The target is a 4'-phosphopantetheinyl transferase domain-containing protein from Clostridia.

Target sequence: MIYTCTLKIQTYEIHSNISHLLGQKLLTYALQEEKSIKYRDEPLTLNPWGKPSLKNHPNIHFNISHSFNCIACVISDTYAVGIDVEKIRIFNPYAAKKVCTTEEIKKIYSSSNPDRVFFKFWTLKESYIKAIGKGLSHPMKDINFEIYPDGQILSNLSECRFHLIEDTNEFITAVCYLNI

Starting minibinder sequence: MTDAERREAAERLLRRLQRRAARRGMSPSQVEMAAEALLFDRAKVNRSGPGGAVRYFDLRPGQEGIDDLSDDELDAALDDVEDFAAKFGFDDDN

A model of the two together, with the target as the first chain:
Amino acid sequence: MIYTCTLKIQTYEIHSNISHLLGQKLLTYALQEEKSIKYRDEPLTLNPWGKPSLKNHPNIHFNISHSFNCIACVISDTYAVGIDVEKIRIFNPYAAKKVCTTEEIKKIYSSSNPDRVFFKFWTLKESYIKAIGKGLSHPMKDINFEIYPDGQILSNLSECRFHLIEDTNEFITAVCYLNI
Amino acid sequence: MTDAERREAAERLLRRLQRRAARRGMSPSQVEMAAEALLFDRAKVNRSGPGGAVRYFDLRPGQEGIDDLSDDELDAALDDVEDFAAKFGFDDDN
Repeated sequence: MIYTCTLKIQTYEIHSNISHLLGQKLLTYALQEEKSIKYRDEPLTLNPWGKPSLKNHPNIHFNISHSFNCIACVISDTYAVGIDVEKIRIFNPYAAKKVCTTEEIKKIYSSSNPDRVFFKFWTLKESYIKAIGKGLSHPMKDINFEIYPDGQILSNLSECRFHLIEDTNEFITAVCYLNI
Repeated sequence: MTDAERREAAERLLRRLQRRAARRGMSPSQVEMAAEALLFDRAKVNRSGPGGAVRYFDLRPGQEGIDDLSDDELDAALDDVEDFAAKFGFDDDN
């Protein structure tokens, strides 16, 4: 299950400590609703790359993301998961060159909204990296996405399924479900 | 409720929290965290599955407006910030 929340009262970028607290609150609510787990009482373990897991519930997978005033989390009892949310903003062309494939770059620059298309690819790649849980060394250029108008997402990653959430004009959220 | 009215209510909440936090040794950023957490409890949350079904709900259904928060609820929010900081080792403002 995917939980997303956008705070309407604050229009400024949320401080990192506040975003972390709100992410923990959202996850606390989601684990209670989905699994009847009292997250506040649960011990955590970290993998070698710092991804947390529930020591007493090894089959419950979760991930959290925040961007500006948006908080998102995902829970699965079947798949390893990653979630990434980004506010749509002017993208950095250097970042696109470093992380996007040639075909993805063509799609970005041929679009009427290049910033939105860049953040679709960016969040998809980040969601995969977070689902793997092996940190920053994974080359994003080796990941290729094709996004179709009907919402279908194809990738060169056969062990994964992806979901995009585009409910608002301000944020893109991507989720990766990884077979383990 | 207008955006101006929401901002004014948030400022009143922050002042109430500041007064209660004064004797706890809490930093201004911790008080701001408690305010944001209480405002977050009034936010609407989208819930969806892999099948794309979207449901809107209040994070804490049946909660009153932020001006209706009791002093005990304010103290509980301050306690939650301290507990989260202790559990997760939040970086203090240096």

All structures and binding effects here are predicted by a model, not measured in experiments.

## Round 1

Problem: What does Arg6Ile + Phe90Ile, in the binder's first helix and tail loop, do to the starting design?

Solution: Computed binding is about the same, so the start remains the current lead. Ile6 rests against target Ile9 as arginine does. Position 90 stays peripheral, grazing target Asn17 and now His20.

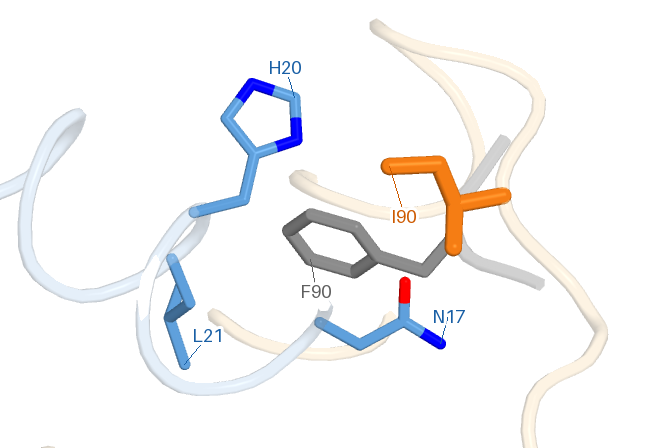
Phe90Ile, with the old side chain gray, the new one orange, and target Asn17, His20 and Leu21 blue. Throughout, dashed lines are the polar contacts of just the one model drawn; the text goes by what most predictions agree on, which may be fewer bonds.

## Round 2

Problem: How does Arg47Tyr, in a binder loop, fare?

Solution: The variant is less likely to bind, by the model, and is dropped. Arg47 touches target Met1, hydrogen-bonds to Tyr3 and forms a salt bridge with Glu34. Neutral tyrosine cannot form that bridge, a possible cause, though the variant cannot be placed reliably.

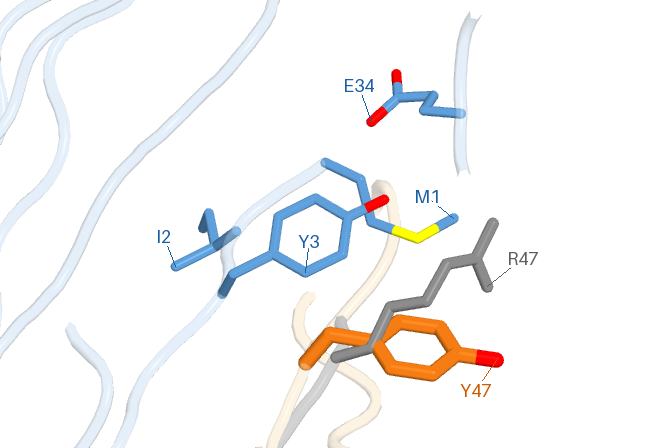
Arg47Tyr beside target Met1, Tyr3 and Glu34.

## Round 3

Problem: What follows from Phe40Val + Ser48Val, in helix 2 and the next loop?

Solution: Computed binding holds level, and neither change is kept. Phe40 nestles among target Cys5, Leu7, Leu22, Lys25, Leu26 and Ile71; the smaller valine only brushes the surface. Position 48 retains its backbone hydrogen bond to target Ile2. The binder shifts, gaining backbone bonds to target Thr6 and Lys8 that may offset lost contacts.

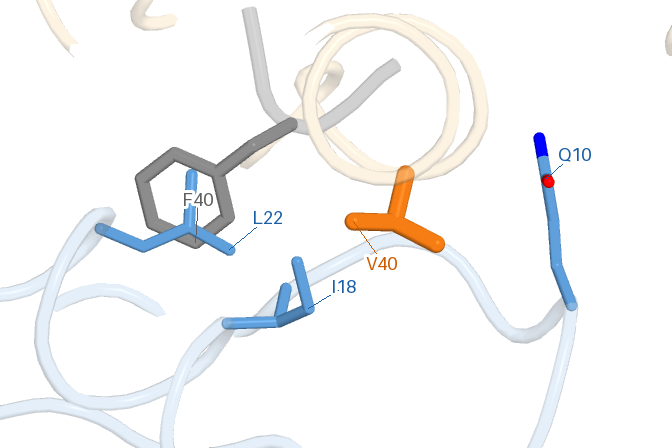
Phe40Val near target Gln10, Ile18 and Leu22, with the old binder overlaid on the new pose.

## Round 4

Problem: What happens when Phe40Tyr adds a hydroxyl to this ring?

Solution: By the model, binding is about as likely as before, so the current lead stands. The binder moves, and Tyr40 lies against target Leu7 and Ile9. Contacts from binder Arg6, Glu32 and Glu36 are lost, perhaps balanced by a new salt bridge from Asp80 to target Lys25.

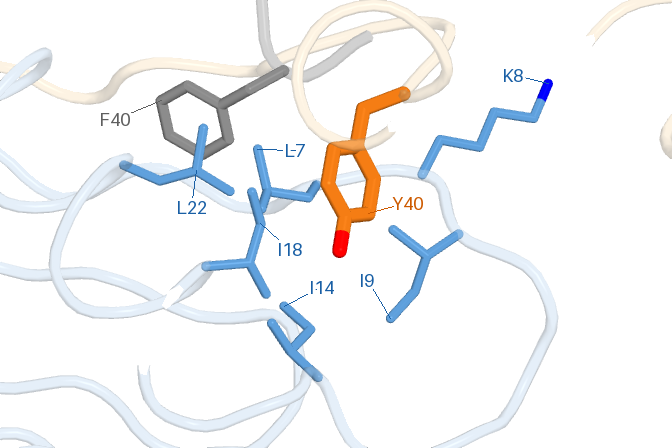
Phe40Tyr near target Leu7, Ile9 and Leu22, with the old binder overlaid on the new pose.

## Round 5

Problem: How does Phe40Leu + Ser48Asp compare with the current lead?

Solution: Computed binding goes down, and the pair is discarded. It removes the ring beside target Leu22 and Leu26 and adds a charge near target Ile2. With no dependable structure for the variant, neither change can be singled out.

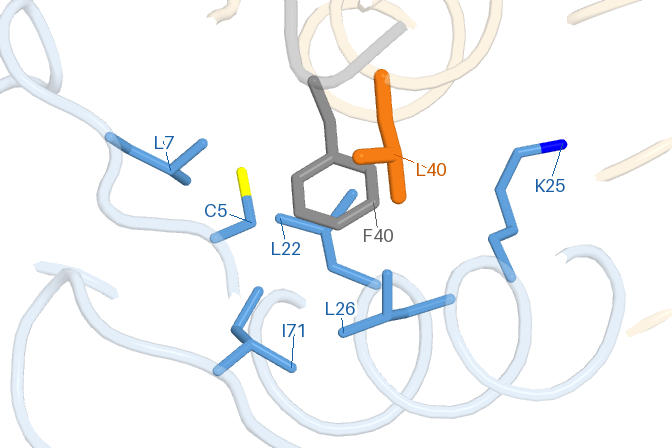
Phe40Leu among target Cys5, Leu7, Leu22 and Leu26.

## Round 6

Problem: Asp80Glu lengthens an acidic side chain in helix 3. What is the effect?

Solution: Computed binding goes up, making this the current lead. Asp80 pairs only with target Arg40, whereas Glu80 lies against both Arg40 and Lys25 and forms salt bridges with each. The extra reach probably helps, although binder Asp83 loses its own bridge to Arg40.

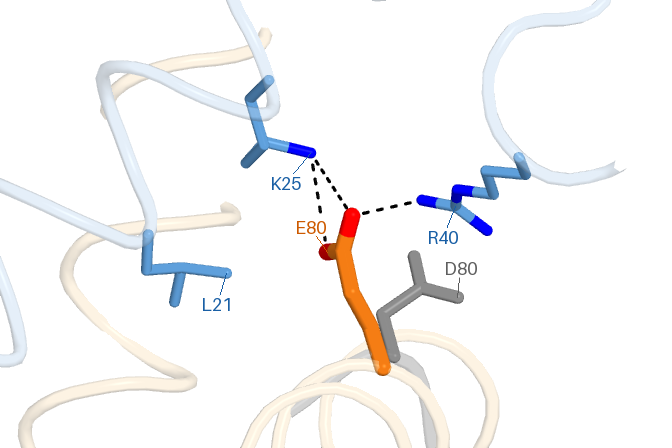
Asp80Glu with target Leu21, Lys25 and Arg40.

## Round 7

Problem: What comes of Ala10Tyr in helix 1?

Solution: The design is more likely to bind, by the model, and becomes the current lead. Alanine has no lasting target contact, and tyrosine merely grazes target Gln10, while binder Glu80 lets go of target Arg40. These contacts do not explain the gain.

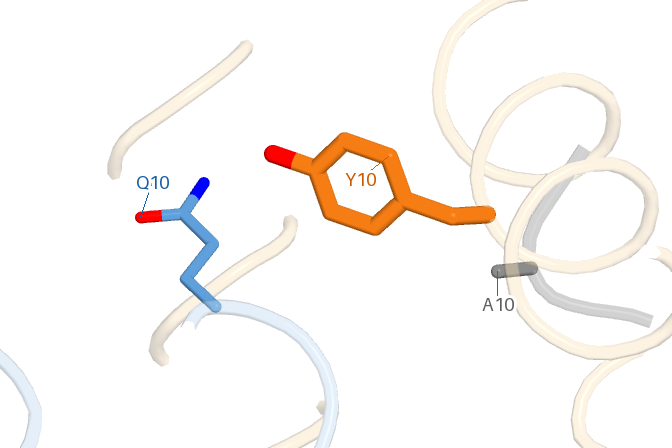
Ala10Tyr beside target Gln10.

## Round 8

Problem: Does Glu32Val, in helix 2, alter the prediction?

Solution: Computed binding hardly moves, so Glu32 stays. Glutamate leans on target Ile18, which the shorter valine scarcely reaches despite being more hydrophobic.

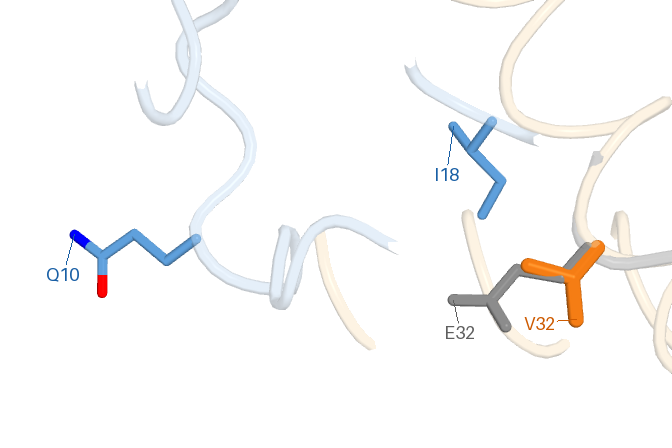
Glu32Val with target Gln10 and Ile18.

## Round 9

Problem: What does Pro50Val + Glu80Asp, in a loop and helix 3, do?

Solution: Computed binding falls, and both changes are set aside. Position 50 loses its faint contact with target His163 and Tyr177, and position 80 switches its salt bridge from target Lys25 to Arg40. Round 6 suggests the shorter acid contributes, but losing proline may matter too.

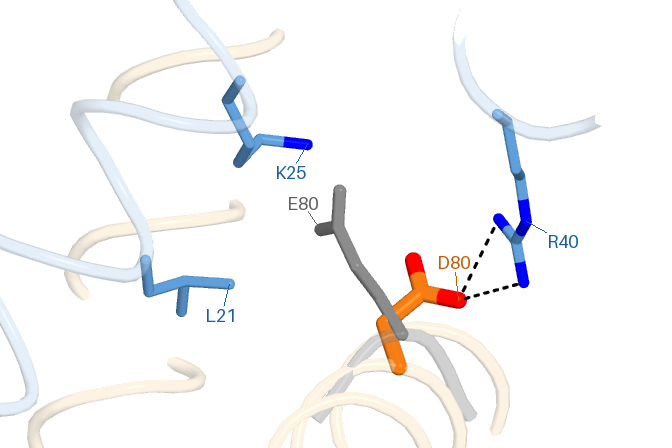
Glu80Asp with target Leu21, Lys25 and Arg40.

## Round 10

Problem: How does Phe40Tyr fare in a binder carrying Tyr10 and Glu80?

Solution: It is far less likely to bind, by the model, so Phe40 remains. Tyr40 stays against target Cys5, Leu22 and Lys25 but loses Leu26. The binder's strand gains contacts, yet holding a hydroxyl in this greasy patch may be costly; in round 4 the ring moves elsewhere.

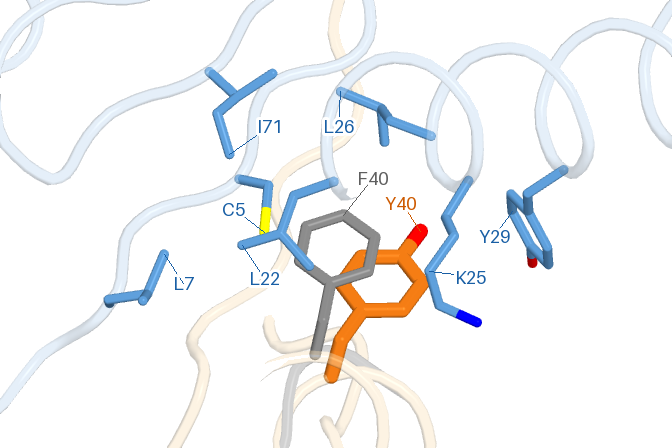
Phe40Tyr among target Cys5, Leu22, Lys25 and Leu26.

## Round 11

Problem: What is the result of Asp41Ile in helix 2?

Solution: Computed binding goes down sharply, and the change is dropped. Asp41 forms a salt bridge with target Lys25, while isoleucine finds no stable partner. Losing that charge pair is the likely cause.

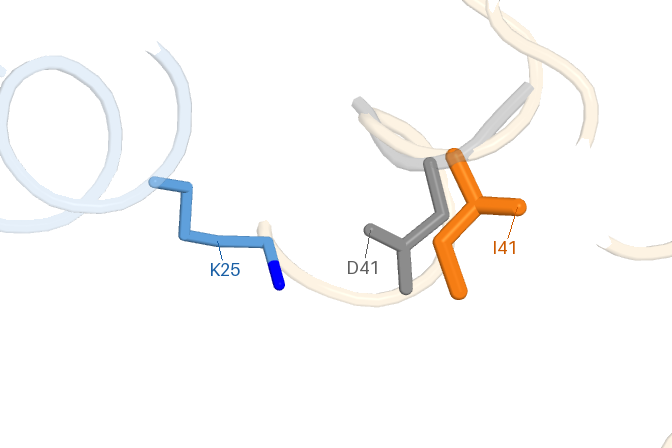
Asp41Ile beside target Lys25.

## Round 12

Problem: How does the design respond to Phe84Tyr in helix 3?

Solution: The model finds it about equally likely to bind, and Phe84 stays. Both rings contact target His20 and Leu21. Tyrosine adds a hydrogen bond to His20, but binder Phe57 loses touch with target Tyr29, possibly cancelling any benefit.

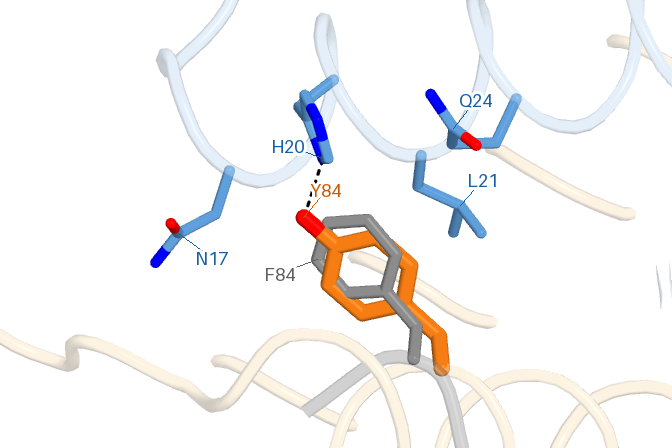
Phe84Tyr near target His20, Leu21 and Gln24.

## Round 13

Problem: What happens with Ala37Gln in helix 2?

Solution: Binding becomes much less likely, by the model, so Ala37 is retained. Both residues touch target Lys25, and glutamine also hydrogen-bonds to it. However, binder Glu80 no longer packs against that lysine, suggesting that the larger side chain crowds the site.

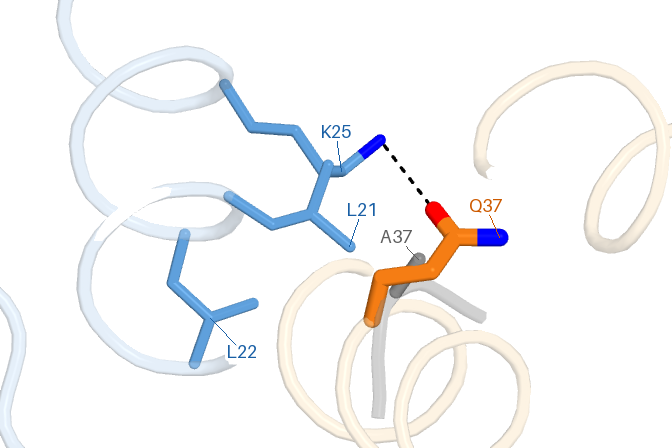
Ala37Gln with target Leu21, Leu22 and Lys25.

## Round 14

Problem: What does Glu36Val + Arg60Asp, in helix 2 and just past the binder's strand, bring?

Solution: Computed binding goes up greatly, and this becomes the current lead. Glu36 hydrogen-bonds to target Gln10 and touches Ile18; Val36 instead meets target Leu7, Ile18 and Leu22, a plausible hydrophobic match. Arg60 has no settled contact, whereas Asp60 lies against target Lys8, where a negative charge may be more welcome. The binder also shifts, bringing its Phe40 to target Tyr29, and neither change can take sole credit.

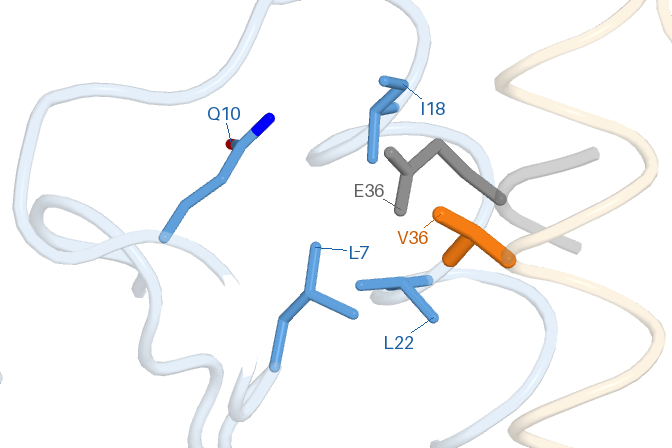
Glu36Val among target Leu7, Gln10, Ile18 and Leu22.

## Round 15

Problem: How does Glu32Met, in helix 2, compare?

Solution: Computed binding is essentially unchanged, and the current lead stands. Methionine rests on target Ile18 as glutamate does, gaining no new partner.

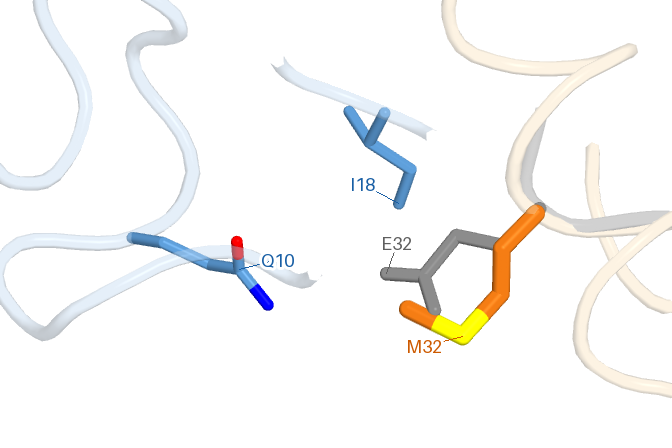
Glu32Met beside target Gln10 and Ile18.

## Round 16

Problem: What if Glu32Gln replaces the same acid with an amide?

Solution: By the model, binding is about as likely, so Glu32 stays. Glutamine only skims target Ile18, and a salt bridge from binder Asp83 to target Arg40 returns without evident net benefit.

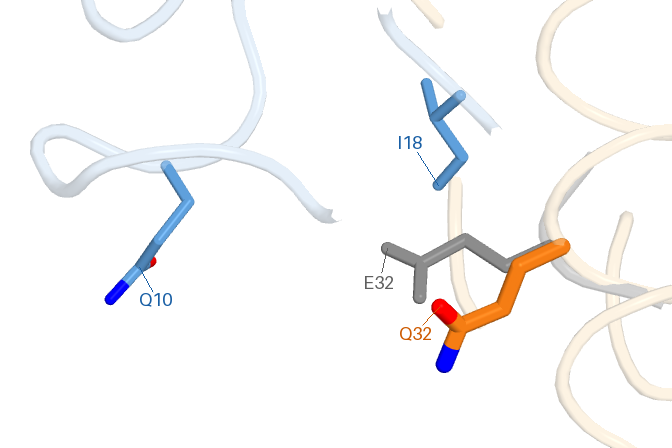
Glu32Gln near target Gln10 and Ile18.

## Round 17

Problem: What does Arg55Met + Phe57Ile do in the binder's strand?

Solution: Computed binding stays level, and the pair is not adopted. Met55 adds contact with target Met1, while Ile57 keeps target Cys5 and Tyr29 but loses Leu26. Backbone hydrogen bonds to target Ile2, Thr4 and Thr6 persist, which may explain the tolerance.

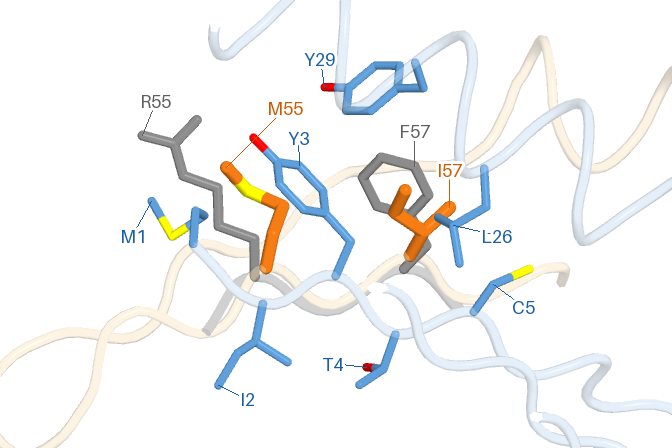
Arg55Met + Phe57Ile along target Met1 through Cys5, with Leu26 and Tyr29.

## The resulting design

The best design overall carries Ala10Tyr + Glu36Val + Arg60Asp + Asp80Glu and is far more likely to bind than the start, by the model.

Final sequence: MTDAERREAYERLLRRLQRRAARRGMSPSQVEMAAVALLFDRAKVNRSGPGGAVRYFDLDPGQEGIDDLSDDELDAALDEVEDFAAKFGFDDDN

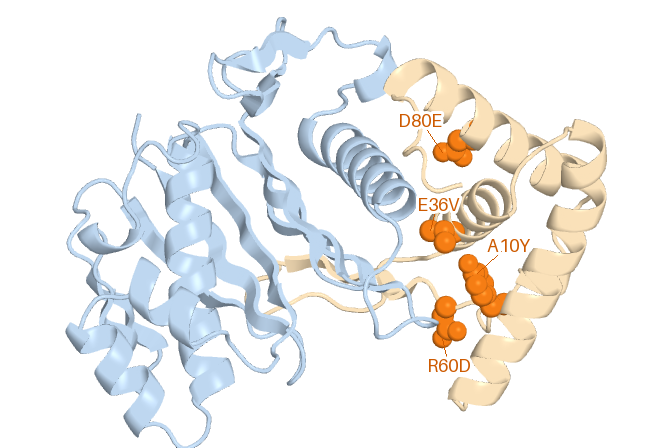
The whole final complex, with the target pale blue, the binder pale orange and side chains that differ from the start as orange spheres.

The predictions favor a binder whose residues 53 to 59 pair, backbone to backbone, with the target's Ile2 to Lys8 stretch. Alongside, helix 2 covers target Leu7, Ile18, Leu22 and Leu26 with hydrophobic Val36 and Phe40. Val36 is supported only jointly with Asp60, near target Lys8. Binder Phe84 and Phe88 cover target His20 and Gln24, and Tyr10, which ends up against target Ile9, is favored for unclear reasons.

Around target Lys25, the model prefers an acid at binder position 41, the longer glutamate at 80 and a small residue at 37. Positions 32, 55, 57 and 84 tolerate the changes tried without improving. The predictions argue against removing the charge at 41, placing glutamine at 37, replacing Arg47 with tyrosine, or holding a hydroxyl at 40 within the hydrophobic patch.